Our target is a CMP/dCMP-type deaminase domain-containing protein from Cytophagales, and the sequence shown may be only one domain of it. Enzymes of this family typically remove an amino group from cytosine-containing nucleotides.

Target sequence: MKKHEEYLQDAIDYAIDNVRLNDGKPFGALVVKHGEVIGVGMNDVLSTHDPTAHAEIQALRKASSKLNSEFLEGCVIYASGHPCPMCLAAIYIAGIRTVYYGSSLEQSALHGFGVSYLYSEIGKSNEQRRYPLQQLFLADAEKPFLIWKEVSNPSEFEP

The binder is a nanobody, a single antibody domain that reaches its target mainly through three loops, CDR1 to CDR3.

Starting binder: QVQLQESGGGLVQTGGSLRLSCKASGRALIISASAWSRQAPGKQREFVASIFEKYGFTYYSGSVKGRFTVSRDNAKETVYLQMNDLKPEDSAVYYCAALGPPRDKSGGGSEIYWGRGTQVTVSS

Predicted structure:
Amino acid sequence: MKKHEEYLQDAIDYAIDNVRLNDGKPFGALVVKHGEVIGVGMNDVLSTHDPTAHAEIQALRKASSKLNSEFLEGCVIYASGHPCPMCLAAIYIAGIRTVYYGSSLEQSALHGFGVSYLYSEIGKSNEQRRYPLQQLFLADAEKPFLIWKEVSNPSEFEP
Amino acid sequence: QVQLQESGGGLVQTGGSLRLSCKASGRALIISASAWSRQAPGKQREFVASIFEKYGFTYYSGSVKGRFTVSRDNAKETVYLQMNDLKPEDSAVYYCAALGPPRDKSGGGSEIYWGRGTQVTVSS
């Protein structure tokens, strides 16, 4: 359908505009629900010093704010470049199942925006990672979950 | 040619407010996006805020987010920057920019037009 290409072109145009006007990196994204654009994002990592301010993240945030909901089921996201692992995880957490992208991971990497190593590292077991995570064993480690259950269901915990 | 004229700059005390205006004049042009940038003495020009016409989204640098608001009045062909809670660090020459749509599909992006700037000085 021409609608998908048109929305993706808009994301690409925002990526270009972001570089020219916003001192930003060359990435743009749109979230669409039922033919309505409900979120637009551009990569503003440089101007905000926020390493998570990727175009997809910004578009998701704007869409959720517009709908007053953390759930974006039924939405479609259009990304000017293939999402990195952070953005793809965020897309799935929001419940979006349909993703269109423009530039491939390889095309982005040719221009200095490679993230393939992140996909590889996330997929490894902890012991196989270059920088393994370290668990510390504290008696209260599970207490936040217990408190969550208590405040979410207060009648269940009352004597 | 499109000419952009900023106005509304001046001297203000810390914590004060100013509203800048940027009016487009000259030959008619469809403006797809507008932005404000600023340059303090001895520093590079930096992005402040932008507004995009097609879907009405706005963007702000981290240093001004929550204090500045960009808006546009299409009937007056004017872009505004409302600056609240001003700090001495906001002192700079403020420039507006406008981006026209692509003229054709043969290449090149839209033309970008810059204004002449307006001075904002925030006293401590």

Numbering runs sequentially along each chain as shown. Structures and binding effects alike are computed, read from a structure prediction model's own assessment of the interface; nothing here is measured.

The site on the target mixes characters. Helical residues Tyr14, Asp10, Asp17, Arg20 and Leu21 supply an aromatic ring, charges and some grease. Strand residues Val37, Val40 and Met42 add a hydrophobic patch, and Asn22 and Asp23 form a polar edge.

In the starting model, CDR2 of the binder covers much of this. Its Phe52 packs against Tyr14, Asp17, Leu21 and Met42, Lys54 forms a salt bridge with Asp10, and Tyr55 hydrogen-bonds to Asp10 while packing on Tyr14, Val37 and Val40. Ser50 hydrogen-bonds to Asn22. From CDR3, Leu99 and Ile112 reach Leu21. This is our first incumbent.

## Trial 1: Y55H

The substitution is Y55H, in CDR2, and predicted affinity falls sharply. The incumbent stays. Tyr55 bonds to Asp10 and packs on Tyr14, Val37 and Val40; with His55, the model finds no placement it trusts, so no new contacts can be read. Histidine's smaller, more polar ring probably suits the hydrophobic part of this pocket less well.

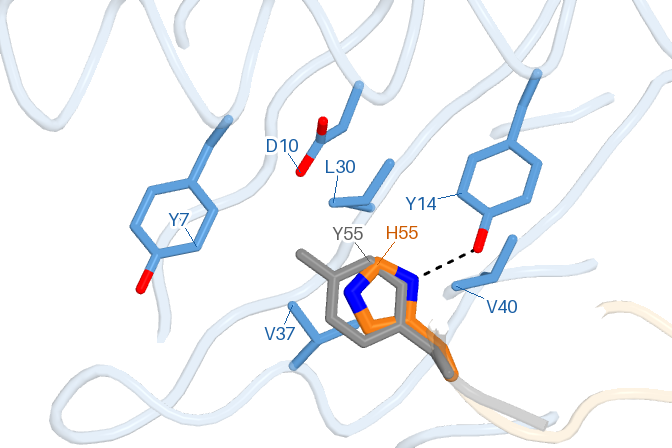
Y55H in close-up, with the old side chain gray, the new one orange, and target residues including Asp10, Tyr14, Val37 and Val40 blue. Dashes in these pictures mark polar contacts in a single prediction; a bond that most other predictions lack is treated as absent in the text.

## Trial 2: Y55I

Same position, now Y55I. It is inferior by the score, though not drastically, and the incumbent holds. Ile55 still packs on the target's Tyr14 and Val40, but contact with Val37 and the hydrogen bond to Asp10 are gone. The neighboring Lys54 also loses its salt bridge with Asp10. A likely reason is that isoleucine is greasy enough for the valines but has no polar group to offer the aspartate.

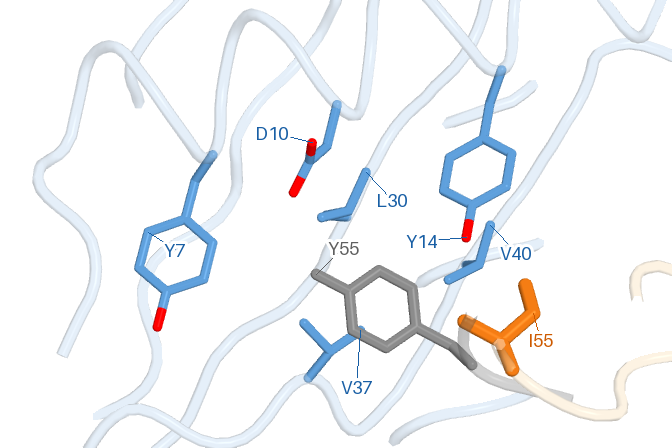
Y55I beside target residues Asp10, Tyr14, Val37 and Val40.

## Trial 3: Y55D

With Y55D, predicted binding is much weaker, and we keep the incumbent. Again there is no reliable placement for the new residue, so only the old contacts can be described: the bond to Asp10 and the packing on Tyr14, Val37 and Val40. Aspartate brings a negative charge toward the target's own Asp10 and gives up the aromatic ring, which plausibly hurts on both counts.

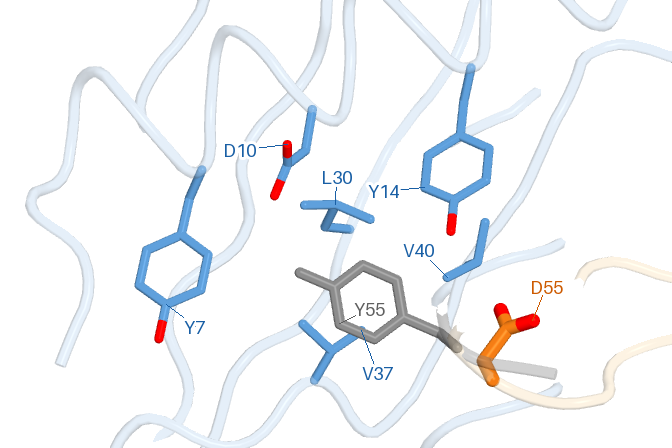
Y55D beside target residues Asp10, Tyr14, Val37 and Val40.

## Trial 4: F52I + E111T

Two substitutions arrive together: F52I in CDR2 and E111T in CDR3. The pair is expected to hurt binding, so neither is carried forward. Phe52 packs on Tyr14, Asp17, Leu21 and Met42; Ile52 reaches only Tyr14 and Val40. Glu111 has just a marginal contact with Arg20, and Thr111 has none that lasts. Lys54 and Tyr55 both lose their bonds to Asp10. The smaller, non-aromatic side chain at 52 may cover less surface, but the trial cannot separate the two changes.

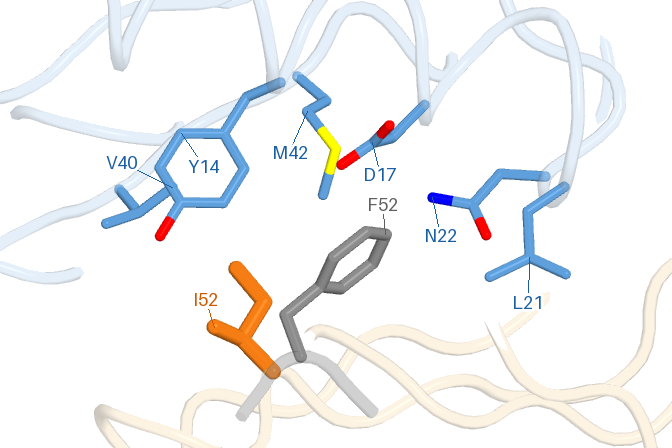
F52I beside target residues Tyr14, Asp17, Leu21, Val40 and Met42.

## Trial 5: Y55W

Back to position 55, with Y55W. The predicted effect is strongly negative, and the incumbent remains. Tryptophan keeps an aromatic ring, yet the model cannot place it with confidence where Tyr55 meets Asp10, Tyr14 and the two valines. Its greater bulk and its lack of tyrosine's hydroxyl are the plausible culprits.

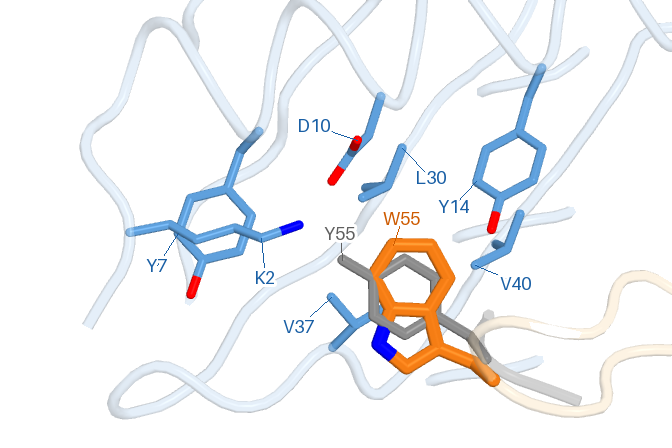
Y55W beside target residues Lys2, Asp10, Tyr14, Val37 and Val40.

## Trial 6: Y59W + G107R

Here Y59W in CDR2 comes with G107R in CDR3. Predicted binding is stronger, and both become part of the incumbent. The side chain of Tyr59 hydrogen-bonds to the backbone of Val40 and packs on Met42 and Lys62. Trp59 gives up that bond and instead packs on Val40, Gly41, Met42 and Gln58. Position 107 has no steady target contact before or after. The broader ring at 59 may help by covering more surface, though the pairing leaves the credit open.

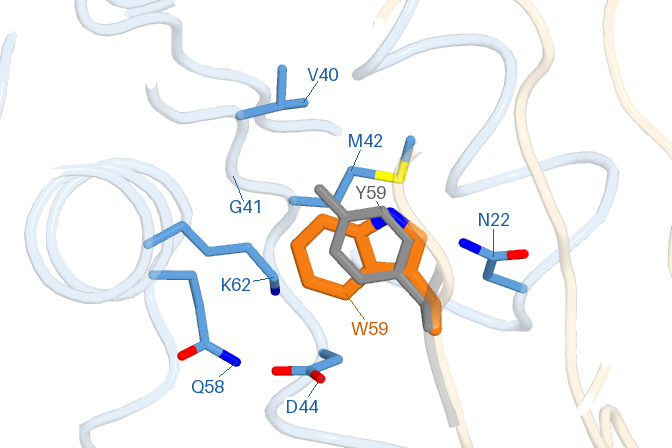
Y59W beside target residues Val40, Gly41, Met42, Gln58 and Lys62.

## Trial 7: W59Y + G100A

This trial returns position 59 to tyrosine, W59Y, and adds G100A in CDR3. Predicted affinity falls, and the incumbent keeps Trp59 and Gly100. Tyr59 recovers its bond to the backbone of Val40 and its packing on Lys62, but loses Val40, Gly41 and Gln58 as packing partners. Residue 100 touches nothing steadily in either form. Elsewhere in CDR3, Pro102 leaves Asp13 and Arg103 leaves Gln9. The result fits a preference for the larger ring at 59, without isolating it.

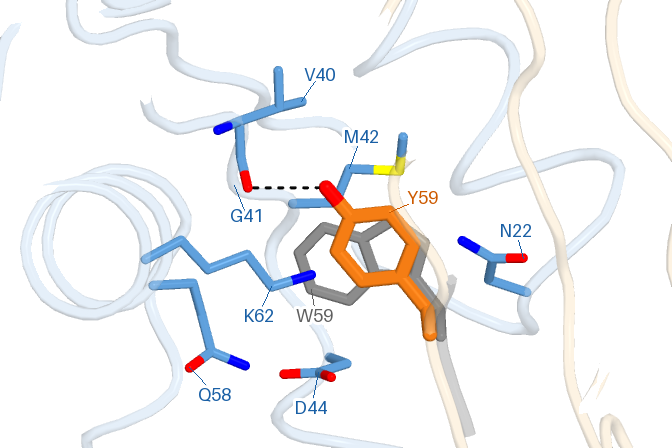
W59Y beside target residues Val40, Gly41, Met42, Gln58 and Lys62.

## Trial 8: I112V

I112V, in CDR3, leaves predicted binding essentially unchanged, so the incumbent stays. Ile112 packs on the target's Leu21, while Val112 packs on Arg20 instead. The two side chains are both hydrophobic and differ little in size, which may be why the exchange costs nothing visible.

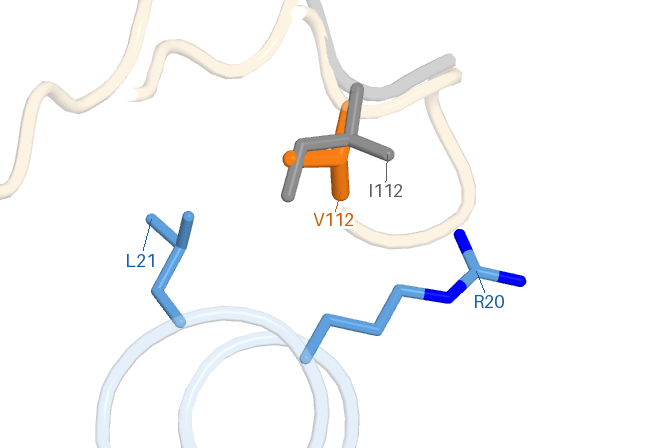
I112V beside target residues Arg20 and Leu21.

## Trial 9: Y55T

Position 55 once more, as Y55T. It scores as inferior, and the incumbent is retained. Tyr55 now bonds to Asp10 and packs on Tyr14, Leu30, Val37 and Val40; Thr55 keeps only Val40. The Lys54 salt bridge with Asp10 disappears too. Threonine has a hydroxyl, but it is probably too small to fill the tyrosine's space.

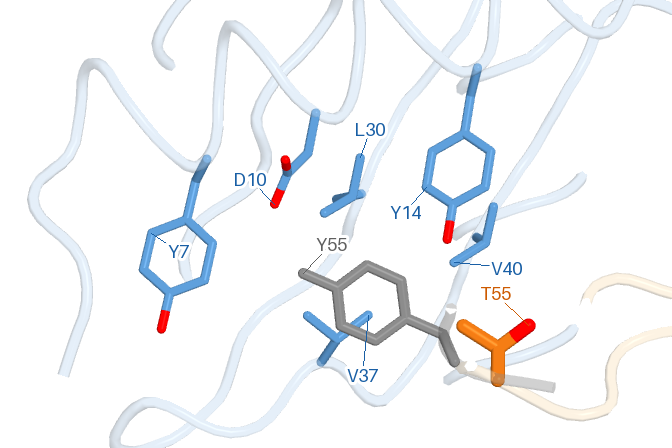
Y55T beside target residues Asp10, Tyr14, Leu30, Val37 and Val40.

## Trial 10: K54L + E111W

Next come K54L in CDR2 and E111W in CDR3, and together they are expected to hurt binding badly. The incumbent is untouched. Leu54 still packs on Asp10, and its backbone still bonds to Tyr14, but the salt bridge is lost: leucine has no charge to pair with the aspartate. Glu111's marginal contact with Arg20 vanishes with Trp111. Phe47 gains Leu21, while Pro102 and Arg103 lose Asp13 and Gln9. The lost charge pair is a reasonable suspect, but Trp111 may share the blame.

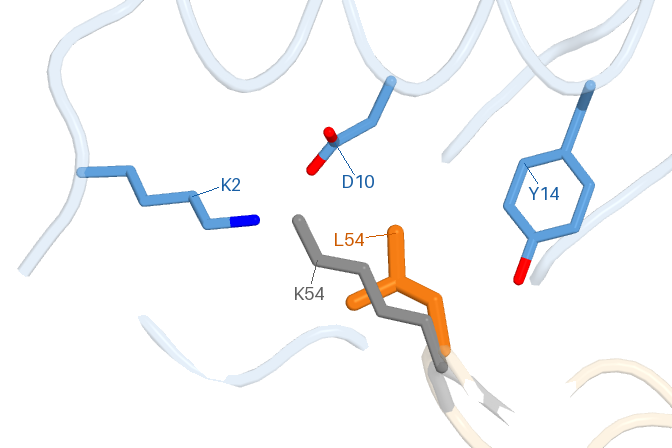
K54L beside target residues Lys2, Asp10 and Tyr14.

## Trial 11: G56D + E111T

G56D in CDR2 joins E111T in CDR3. The pair is superior by the score, and both are carried forward. The direct contacts don't explain it: Asp56 has no steady partner, and Thr111 grazes Arg20 just as Glu111 did. Around them, Lys54 adds packing on Asp10, and Trp59 gains a hydrogen bond to Asp44 but loses Val40. Phe57 lets go of Gly39 and Lys62. Which substitution matters remains unknown.

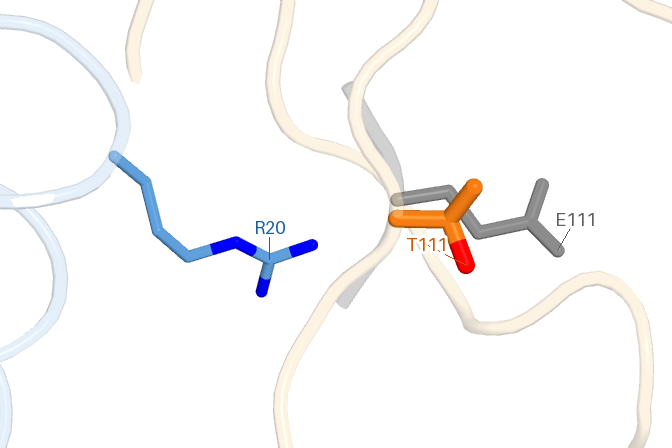
E111T beside target residue Arg20.

## Trial 12: Y55R + S110G

Y55R is paired with S110G from CDR3, and predicted binding becomes far weaker. The incumbent stands. Arg55 makes no steady contact, although its positive charge might seem suited to Asp10. Lys54 loses its salt bridge and packing with Asp10 and its backbone bond to Tyr14. Gly110 keeps the backbone bond to Arg20, and Phe57 and Thr58 pick up contacts with Lys62. Charge alone apparently does not replace tyrosine's combination of ring and hydroxyl, though the two changes are not separated.

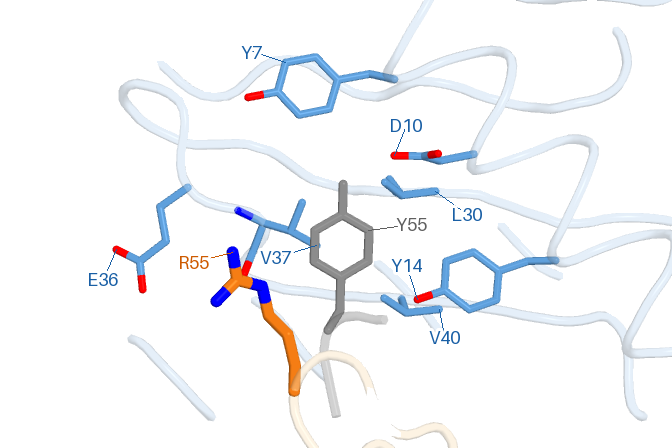
Y55R beside target residues Asp10, Tyr14, Leu30, Val37 and Val40.

## Trial 13: F52L

F52L comes alone, and its predicted effect is heavily negative; the incumbent keeps Phe52. That ring packs on Tyr14, Asp17, Leu21 and Met42, whereas the model gives no trustworthy placement for Leu52. Leucine is hydrophobic too, so the missing aromatic surface is the likelier problem.

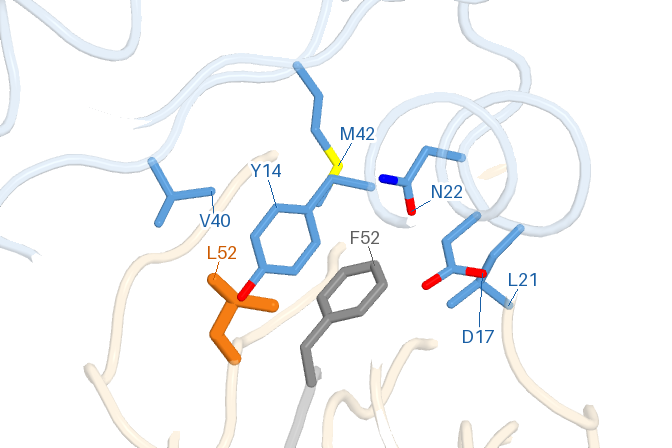
F52L beside target residues Tyr14, Asp17, Leu21 and Met42.

## Trial 14: F57V

F57V, also alone and also in CDR2, gives stronger predicted binding and enters the incumbent. Phe57 packs only on Val40; Val57 packs on Val40 and Tyr14, while Tyr55 loses its own packing on Tyr14. A compact hydrophobic side chain seems to suit this spot better than a large ring.

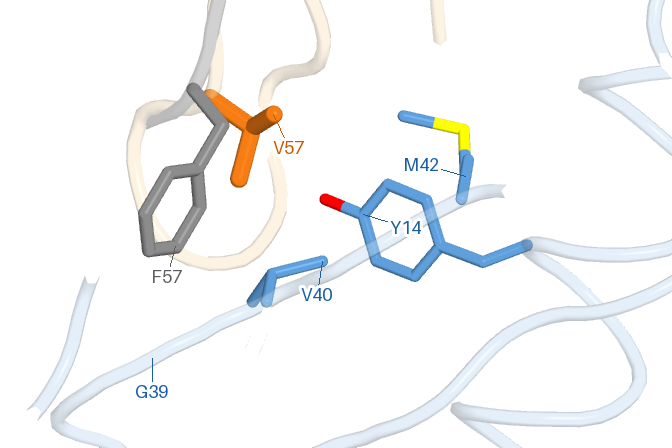
F57V beside target residues Tyr14, Gly39, Val40 and Met42.

## Trial 15: A33G + S50D

A33G in CDR1 and S50D in CDR2 come together, and predicted affinity drops steeply. Neither is kept. Ser50's hydrogen bond to Asn22 gives way to marginal contact, and Ala33's slight touch on Leu21 disappears. Ala35 loses Leu21, Phe52 loses Met42 and Leu99 loses Asp17, while Ile112 gains Leu21. A new negative charge near a target edge that includes Asp23 may be unwelcome, but A33G could contribute.

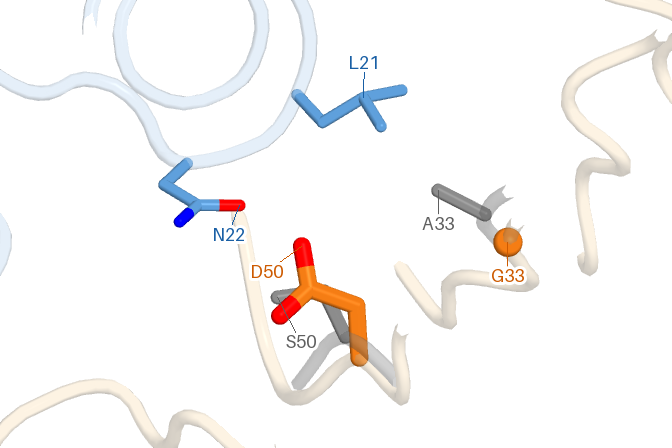
S50D and A33G beside target residues Leu21 and Asn22.

## Trial 16: S110G + I112V

S110G and I112V together make no real difference to predicted binding, and the incumbent stays as it is. The backbone bond from Ser110 to Arg20 fades to a light touch with Gly110, while Val112 packs on both Arg20 and Leu21. That added packing may offset the lost bond.

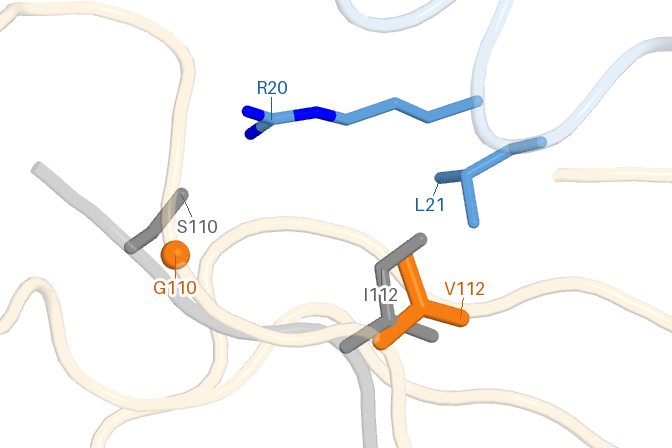
I112V and S110G beside target residues Arg20 and Leu21.

## Where the design ends up

The overall best is the incumbent from trial 14, carrying Y59W + G107R + G56D + E111T + F57V. Its predicted binding is far stronger than the starting design's, and the model is confident of the interface.

Final binder: QVQLQESGGGLVQTGGSLRLSCKASGRALIISASAWSRQAPGKQREFVASIFEKYDVTWYSGSVKGRFTVSRDNAKETVYLQMNDLKPEDSAVYYCAALGPPRDKSRGGSTIYWGRGTQVTVSS

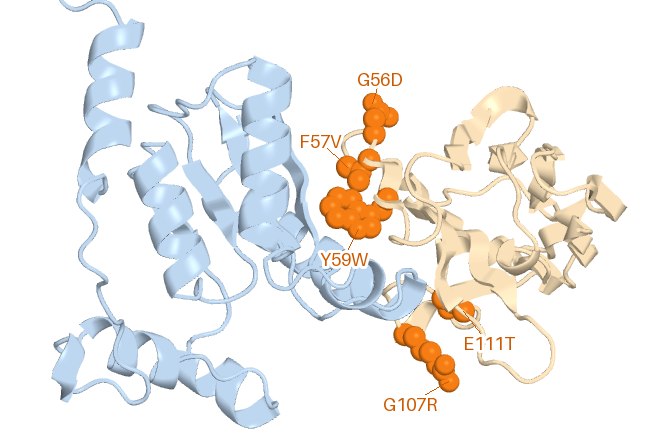
The whole final complex, target pale blue and binder pale orange, with side chains that differ from the start as orange spheres.

So what do the predictions favor against this target? CDR2 carries most of the interface. Position 55 wants tyrosine, whose ring meets the valines while its hydroxyl suits Asp10; all six replacements score worse, whether smaller, bulkier or charged. Position 52 wants phenylalanine against Tyr14, Asp17 and Met42: leucine alone is much worse, and isoleucine is worse in company.

At 57, compact valine is favored over phenylalanine. At 59, tryptophan looks better than tyrosine, though both comparisons include a second change. Lysine at 54 is worth keeping opposite Asp10, and serine at 50 opposite Asn22, with the same caution.

In CDR3, position 112 accepts isoleucine or valine next to Arg20 and Leu21. The gain that came with G56D + E111T remains unexplained. Above all, the predictions advise against giving up the aromatic rings at 52 and 55, or placing a negative charge at 55 near Asp10.